Researcher: A histidine, with a ring that can both pack and hydrogen bond, is the most distinctive residue at this helical site on a bacterial cytoplasmic protein. The binder is a nanobody, numbered sequentially rather than by an antibody scheme.

Target: MEDIRQERKEIIKRINYVTGQLQGIRKMIEENRNCLEVVQQLKASKSGVENIIAIMAHSEICQSHLSEEELKKVIKIISSS

Starting design: QVQLQESGGGLVQAGGSLRLSCAASGTTGSIFLDGWYRQAPGKEREFVAAILGGRSKAYADSVKGRFTISRDNAKNTVYLQMNSLKPEDTAVYYCAVVTLDRGTGRTDHYWGQGTQVTVSS

This is the structural model for those sequences.
Amino acid sequence: MEDIRQERKEIIKRINYVTGQLQGIRKMIEENRNCLEVVQQLKASKSGVENIIAIMAHSEICQSHLSEEELKKVIKIISSS
Amino acid sequence: QVQLQESGGGLVQAGGSLRLSCAASGTTGSIFLDGWYRQAPGKEREFVAAILGGRSKAYADSVKGRFTISRDNAKNTVYLQMNSLKPEDTAVYYCAVVTLDRGTGRTDHYWGQGTQVTVSS
């Protein structure tokens, strides 16, 4: 129970980081920053989301509550990353 | 780095059995997905079976009831027991793992070199 709450907090913290990153990217676009800079930052955000997906899929939250069909879908998502 | 060594493939008659093994070495403590995939000539690589987090198992519909995935944690080895083999099971079978670094959130994907399974009618 404590471990699940800690997992949730850690996942949310990582989501908040990516959210801030995306907000910064939005401002870069509004300011007409260099296209390459924007694309590089978008790729960093994509990597952050992919890492959150993996952490979420490994979590007790997911593994304790998925049907086999749902598990196959999660495995497919992880494998294609 | 993780290195994967597959074994156990070969030629078998329809209705027969084979057991594939995939031994992992290197920094294996962070493995969170173990799986088997296969690729028949002229076809895309397809999912066969996997274990997520050393706990939850899933199988492709085409192999459910005939194949069993298992893991020996002490040996860092995952197995695929294949029973009631059919000619359509003929393929190169690949072991795959995904690791997760919980400190950074980084994932890495590793594949074995493949082992041929041929099922004759």

Modeller: Every structure and outcome here is computed, and none is measured. The starting design has no reliable pose on the target.

Researcher: The first variant has Gly103→Thr and Gly105→Asp in the binder's CDR3 loop. What happens?

Modeller: Neither glycine has defined contacts to begin with. Predicted binding is about the same, and there is still no reliable pose to interpret. The starting sequence remains the working design.

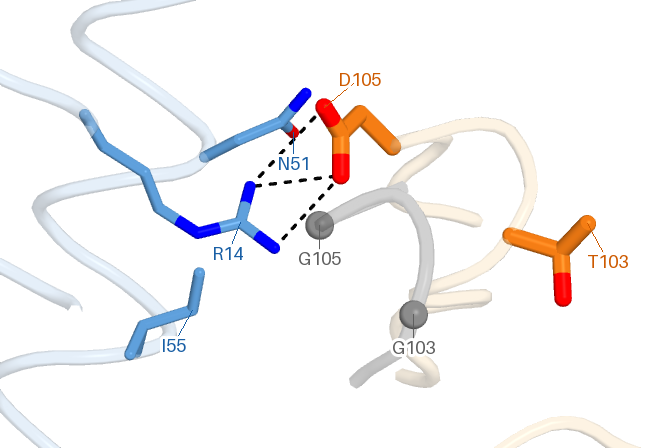
Gly103→Thr and Gly105→Asp near target Arg14, Asn51 and Ile55, with old side chains gray, new ones orange and target residues blue. Each close-up shows one of several predicted models, with close polar atoms joined by dashes; some don't hold up in repeat predictions, and the text doesn't count them.

Researcher: What about Gly53→Asn and Tyr59→Asn in CDR2?

Modeller: Again, the old residues have no assignable partners. Predicted binding is far stronger, and both mutations enter the working design. A pose emerges in which Asn53 lies against target His58 and Gln63, hydrogen bonding to Gln63 and the histidine's backbone. Binder Asn59 makes a backbone hydrogen bond to target Lys72. An amide offers bonding groups that a glycine lacks, which may anchor the loop, but the two mutations share the credit.

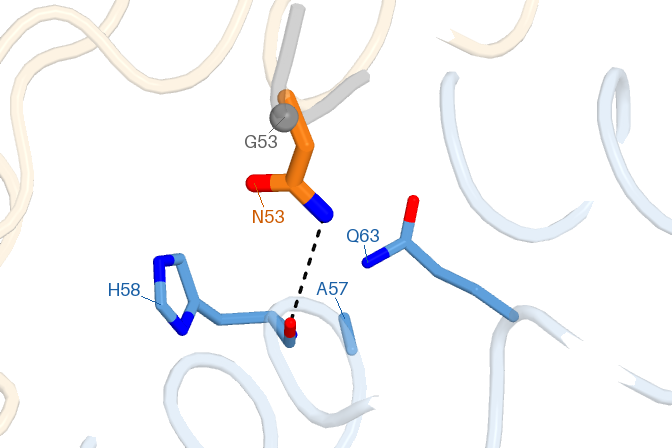
Gly53→Asn beside target Ala57, His58 and Gln63.

Researcher: And Thr104→Asp with Arg106→Gly in CDR3?

Modeller: Thr104 makes backbone hydrogen bonds to target Arg14 and Asn51, while Arg106 only grazes Asn51. The variant's predicted binding is weaker. Asp104 holds no lasting contact, and Gly106 still just brushes Asn51. Contacts shift elsewhere: binder Leu33 gains target Ile78 and binder Leu100 gains target Ile55, but binder Phe32 loses target Ala57 and binder Arg102 loses target His58. The loop seems to settle less favorably.

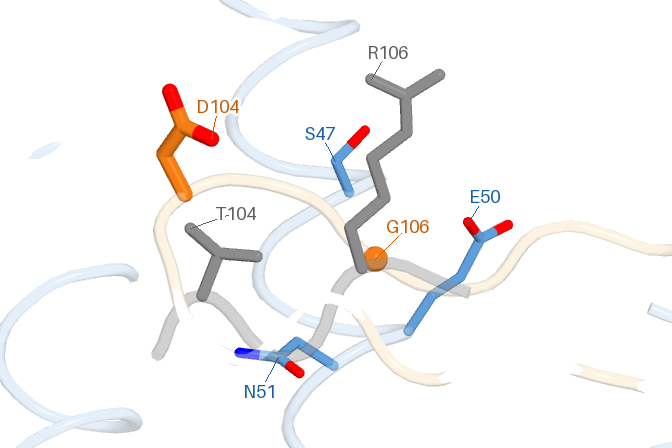
Thr104→Asp and Arg106→Gly near target Ser47, Glu50 and Asn51, with the old binder laid onto the new pose.

Researcher: How does the binder fare with Arg55→Val, Ser56→Asn and Arg106→Pro?

Modeller: In CDR2, Arg55 forms a salt bridge with target Glu60 and Ser56 rests on target Leu71; Arg106 skims Asn51. Together these make predicted binding far weaker, leaving no dependable pose. Valine cannot replace the charge pair, and proline restricts the backbone, so either could be responsible.

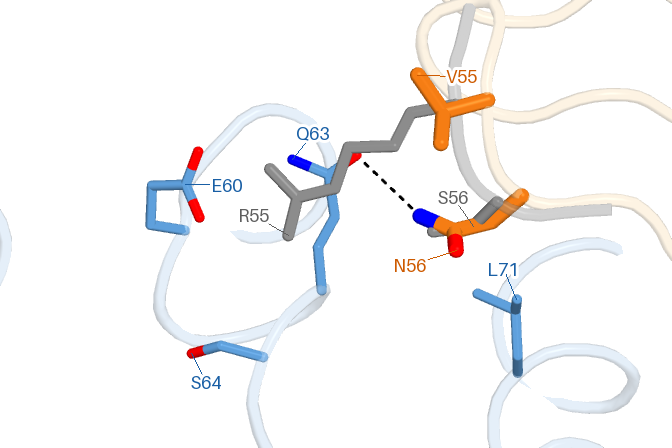
Arg55→Val and Ser56→Asn with target Glu60, Gln63, Ser64 and Leu71.

Researcher: Next come Ala50→Met in CDR2, and Leu100→Val and Thr104→Ser in CDR3.

Modeller: Ala50 sits against target Ile75, Leu100 against target Ala54 and His58, and Thr104 has its backbone bonds to Arg14 and Asn51. Predicted binding becomes much weaker, and the pose is uncertain. Methionine may crowd a space that fits alanine, or valine may fall short of the helix, but the effects cannot be separated.

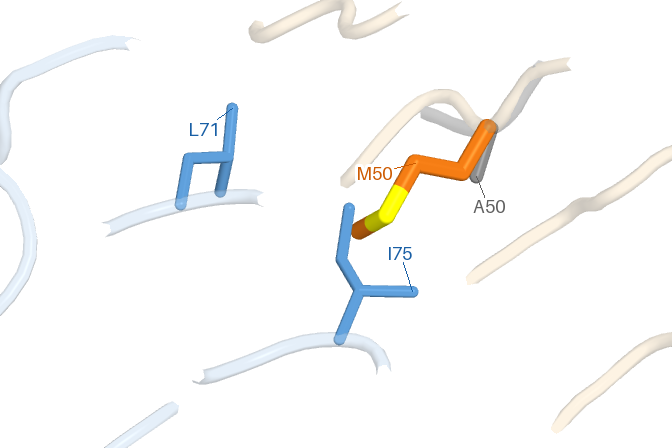
Ala50→Met by target Leu71 and Ile75, with the variant laid onto the earlier design's pose.

Researcher: What does His109→Ala do alone?

Modeller: This CDR3 histidine lies on target Ser79 and hydrogen bonds to the backbones of Ser79 and Ser81. Without it, predicted binding is far weaker and no trustworthy pose remains. A single mutation makes the attribution clear. The ring probably fastens the loop to the target's C-terminal end, which a methyl group cannot do.

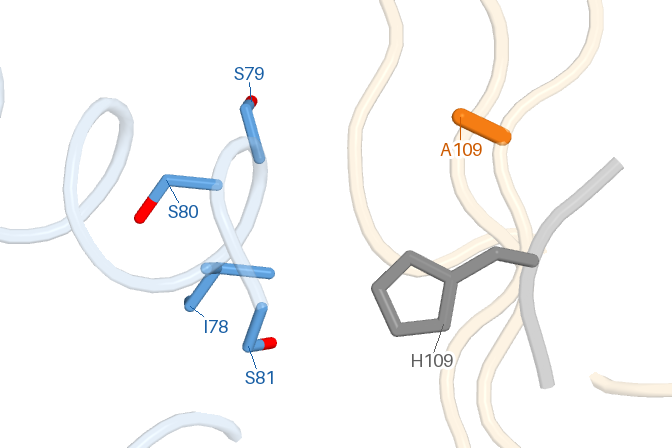
His109→Ala next to target Ile78, Ser79, Ser80 and Ser81.

Researcher: Suppose the binder takes Leu100→Ala and Thr104→Asp.

Modeller: Leu100 covers target Ala54 and His58, and Thr104 bonds to Arg14 and Asn51. The result is much weaker predicted binding, with no settled pose. An earlier variant keeps a pose with Asp104, so suspicion falls on the hydrophobic surface lost at position 100.

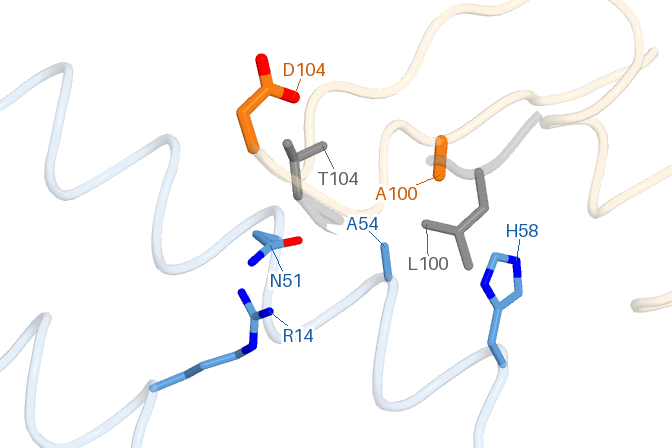
Leu100→Ala and Thr104→Asp facing target Arg14, Asn51, Ala54 and His58.

Researcher: Back in CDR2, what of Ser56→Lys with Asn59→Tyr?

Modeller: Ser56 touches target Leu71, and Asn59 has its backbone bond to target Lys72. Here predicted binding is far weaker, and the binder cannot be placed reliably. Lysine may bring an unwelcome charge to the leucine. Restoring the original tyrosine may also matter, so Asn53 does not guarantee a pose.

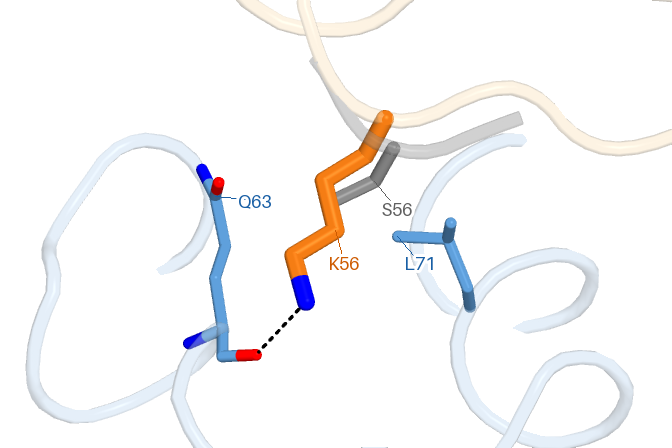
Ser56→Lys near target Gln63 and Leu71.

Researcher: How about Phe32→Leu in CDR1?

Modeller: Phe32 contacts target Ala57, His58 and Ile78. With leucine, predicted binding is stronger, and the mutation joins the working design. Leu32 keeps those partners and adds target Ala54, while neighboring binder Leu33 picks up Ile78. A smaller, more flexible hydrophobic side chain seems to nestle between the helices better than a flat ring.

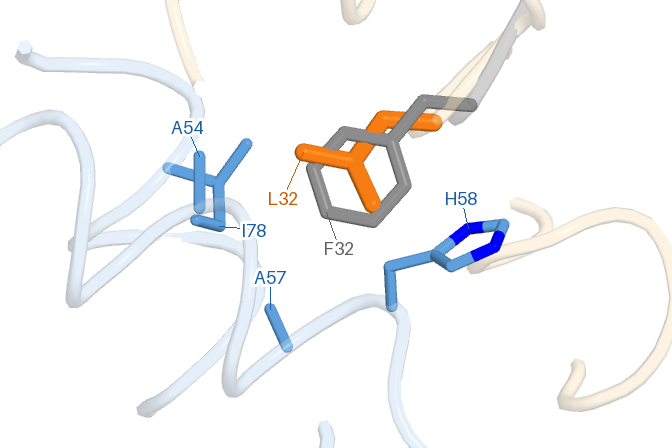
Phe32→Leu among target Ala54, Ala57, His58 and Ile78.

Researcher: What follows from Arg55→Lys and Arg106→Tyr?

Modeller: Arg55 now leans on target Gln63 as well as pairing with Glu60, and Arg106 has only its glancing contact with Asn51. Predicted binding comes out weaker. Lys55 keeps the salt bridge but loses Gln63. Tyr106 packs against Asn51, and binder Arg102 gains a backbone bond to target Arg14. Arginine's broad tip may offer more than charge at 55, though the tyrosine could equally be the cost.

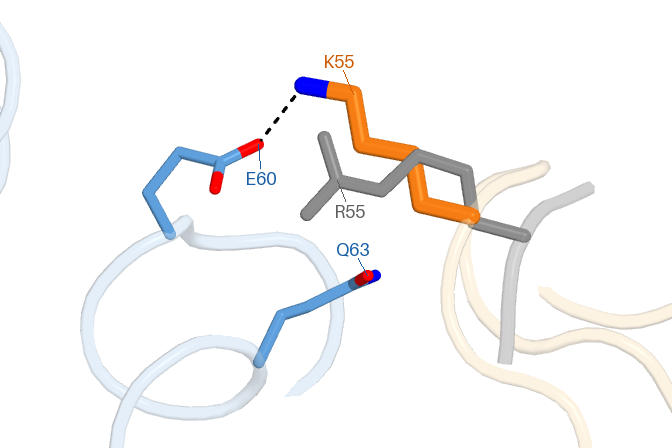
Arg55→Lys with target Glu60 and Gln63.

Researcher: And Leu32→Tyr together with Arg106→Phe?

Modeller: Leu32 sits among target Ala54, Ala57, His58 and Ile78, while Arg106 hardly meets Asn51. This pair gives far weaker predicted binding and no clear pose. A ring already does less well than leucine at 32, and tyrosine would add a hydroxyl to a largely nonpolar patch. That is the likelier cause, though it is not isolated.

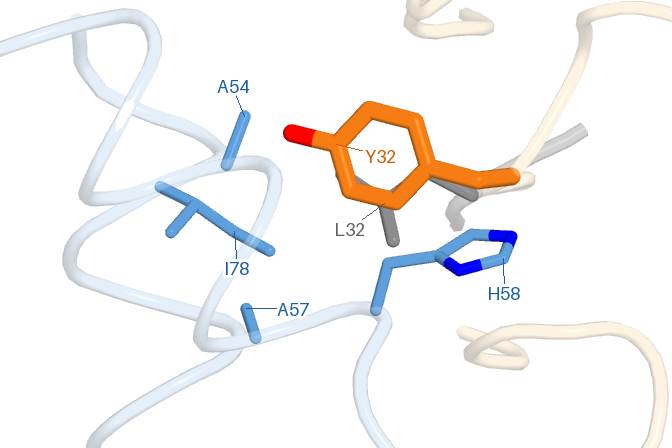
Leu32→Tyr amid target Ala54, Ala57, His58 and Ile78.

Researcher: What about Leu52→Tyr and Asn53→Leu in CDR2, plus Arg102→Lys in CDR3?

Modeller: Leu52 lies on target Leu71. Asn53 hydrogen bonds to the ring and backbone of target His58, and both it and Arg102 press against that histidine. Predicted binding is much weaker, without a reliable pose. A leucine side chain cannot make the amide's bonds and tyrosine may be too bulky at 52, but any of the mutations could contribute.

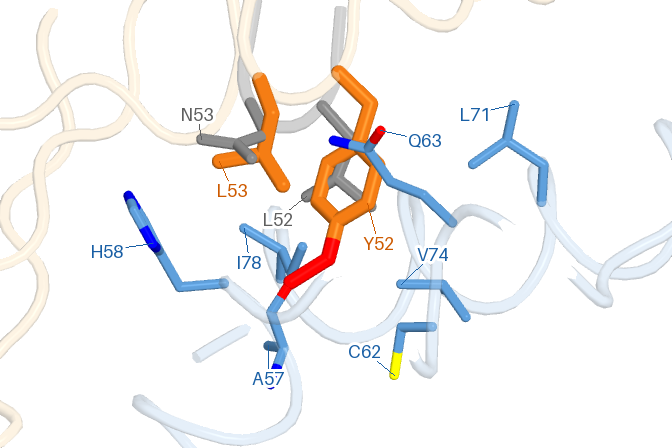
Leu52→Tyr and Asn53→Leu near target Ala57, His58, Gln63 and Leu71.

Researcher: Consider Asp34→Glu, Ser56→Leu and Leu100→Ile, one in each loop.

Modeller: Asp34 has no lasting target partner. Ser56 hydrogen bonds to target Gln63 and touches Leu71, and Leu100 now rests only on target His58. The combination makes predicted binding stronger, and all three are carried into the working design. Leu56 trades the hydrogen bond for packing against Gln63 and Leu71, while Ile100 spans target Ala54, Ile55 and His58. Glu34 still has no steady partner. Better hydrophobic coverage is a plausible reason, though no single mutation can be credited.

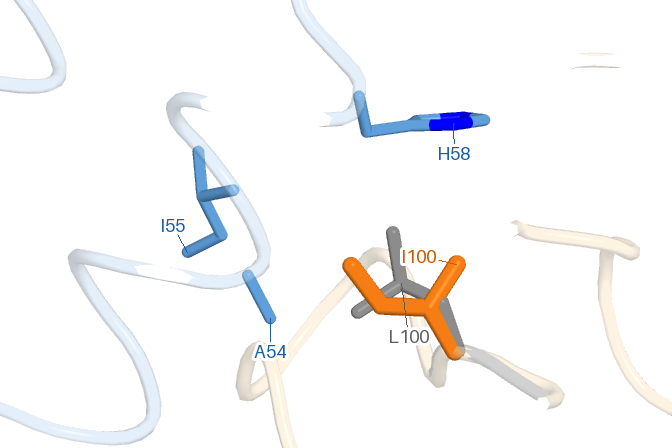
Leu100→Ile against target Ala54, Ile55 and His58.

Researcher: What happens with Gly105→Tyr in CDR3?

Modeller: Gly105 lightly brushes target Asn51, Ala54 and Ile55. Tyrosine leaves predicted binding far weaker. The ring reaches target Arg14 and Ile55, but binder Ile100 loses Ile55 and binder Gly103 loses its backbone bond to Arg14. The added bulk appears to displace contacts worth more than its own.

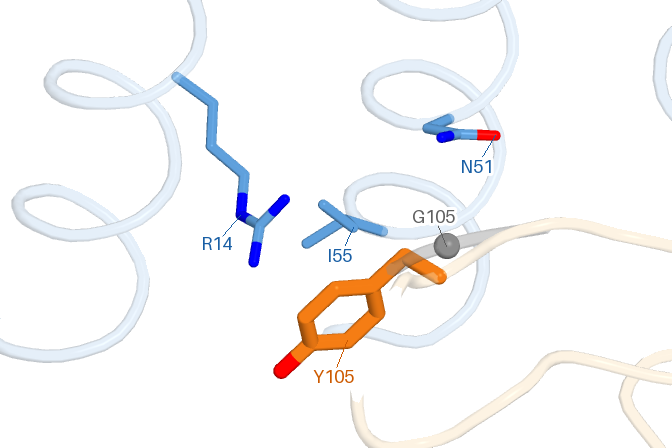
Gly105→Tyr beside target Arg14, Asn51 and Ile55.

Researcher: And Thr28→Ile in CDR1?

Modeller: Thr28 makes no persistent contact with the target. Predicted binding is essentially unchanged, and the working design keeps threonine. Isoleucine finds no partner either, presumably because the position lies outside the interface.

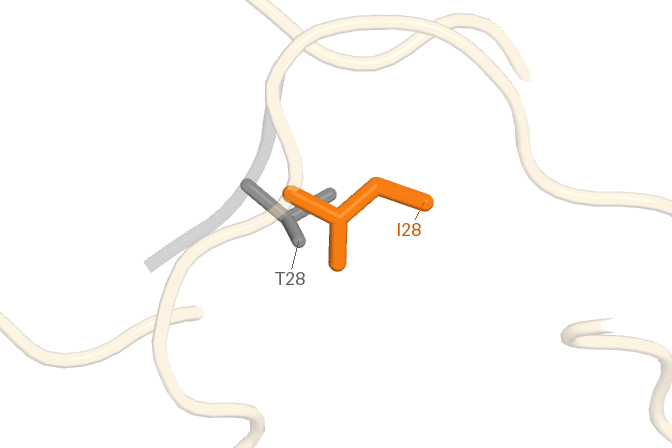
Thr28→Ile, with no target residue close enough to be drawn.

Researcher: How do Leu52→Val, Leu56→Asn and Arg106→Phe work out?

Modeller: Both leucines contact target Leu71, with Leu56 also on Gln63, and Arg106 grazes Asn51. Weaker predicted binding results. Val52 touches target Leu71 and Ile75, Asn56 stays on Leu71 and bonds to Gln63's backbone, and Phe106 lies on Asn51. Binder Asn59 gains a backbone bond to target Glu68, while binder Leu32 loses target Ala54. The new contacts may not repay the loss of the leucines' bulk, but they do not settle the cause.

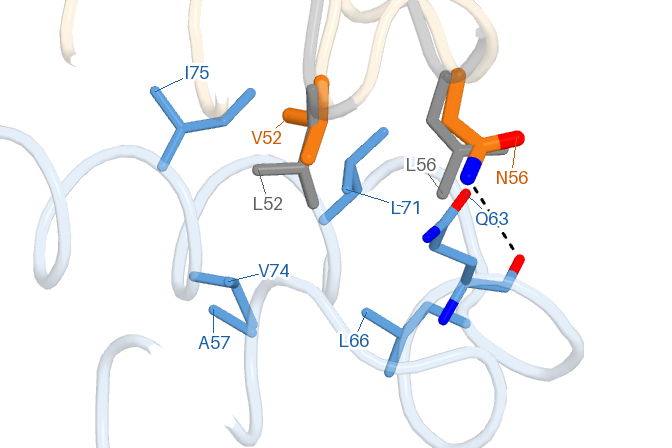
Leu52→Val and Leu56→Asn near target Gln63, Leu66, Leu71 and Ile75.

Researcher: What does the binder's Ala58→Ser do in CDR2?

Modeller: Ala58 rests against target Leu71. Predicted binding stays about level, so alanine is retained. Serine makes the same contact, suggesting that either small side chain fits.

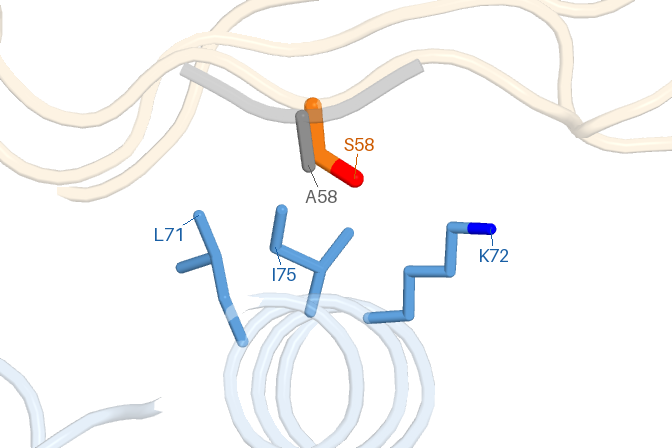
Ala58→Ser by target Leu71, Lys72 and Ile75.

Researcher: Which design is best overall?

Modeller: The one carrying Phe32→Leu, Asp34→Glu, Gly53→Asn, Ser56→Leu, Tyr59→Asn and Leu100→Ile. Its predicted binding is far stronger than the starting design's, although the modelled interface is only moderately certain.

Final design: QVQLQESGGGLVQAGGSLRLSCAASGTTGSILLEGWYRQAPGKEREFVAAILNGRLKANADSVKGRFTISRDNAKNTVYLQMNSLKPEDTAVYYCAVVTIDRGTGRTDHYWGQGTQVTVSS

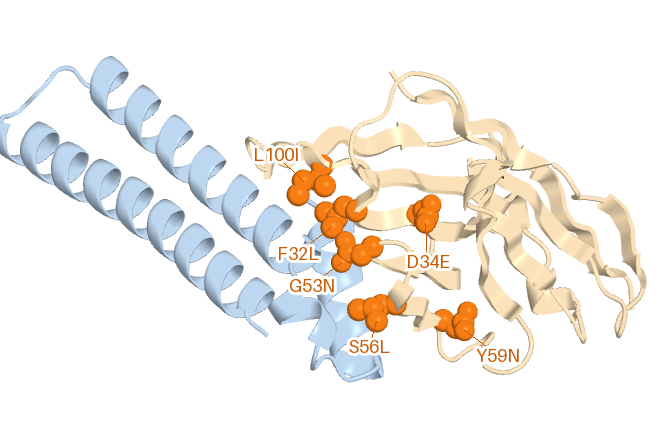
The whole final complex, with the target pale blue, the binder pale orange and side chains that differ from the start as orange spheres.

Researcher: So what does this target want from a binder?

Modeller: The predictions favor aliphatic side chains across its helices. Binder Leu32 and Ile100 cover the patch around target Ala54 and His58. Binder Leu33 and Val98 meet target Ile78, binder Ala50 and framework Phe47 meet Ile75, and binder Leu52, Leu56 and a small residue at 58 cover target Leu71.

Polar contacts surround that core. The favored binder has Asn53 bonding to target His58, Arg55 pairing with target Glu60, and His109 holding the target's C-terminal end, with backbone bonds from binder Gly103 and Thr104 to target Arg14 and Asn51. From the framework, Tyr37, Asp61 and Lys64 pair with target Ser79, Lys72 and Glu68 respectively, although none is varied here.

Single mutations argue against phenylalanine at binder position 32, tyrosine at 105 and alanine at 109. Combined mutations warn, less firmly, against shrinking 100, enlarging 50 or 52, and replacing Asn53, Arg55 or Thr104. An added contact is a poor guide by itself, since it can displace others that the predictions favor more.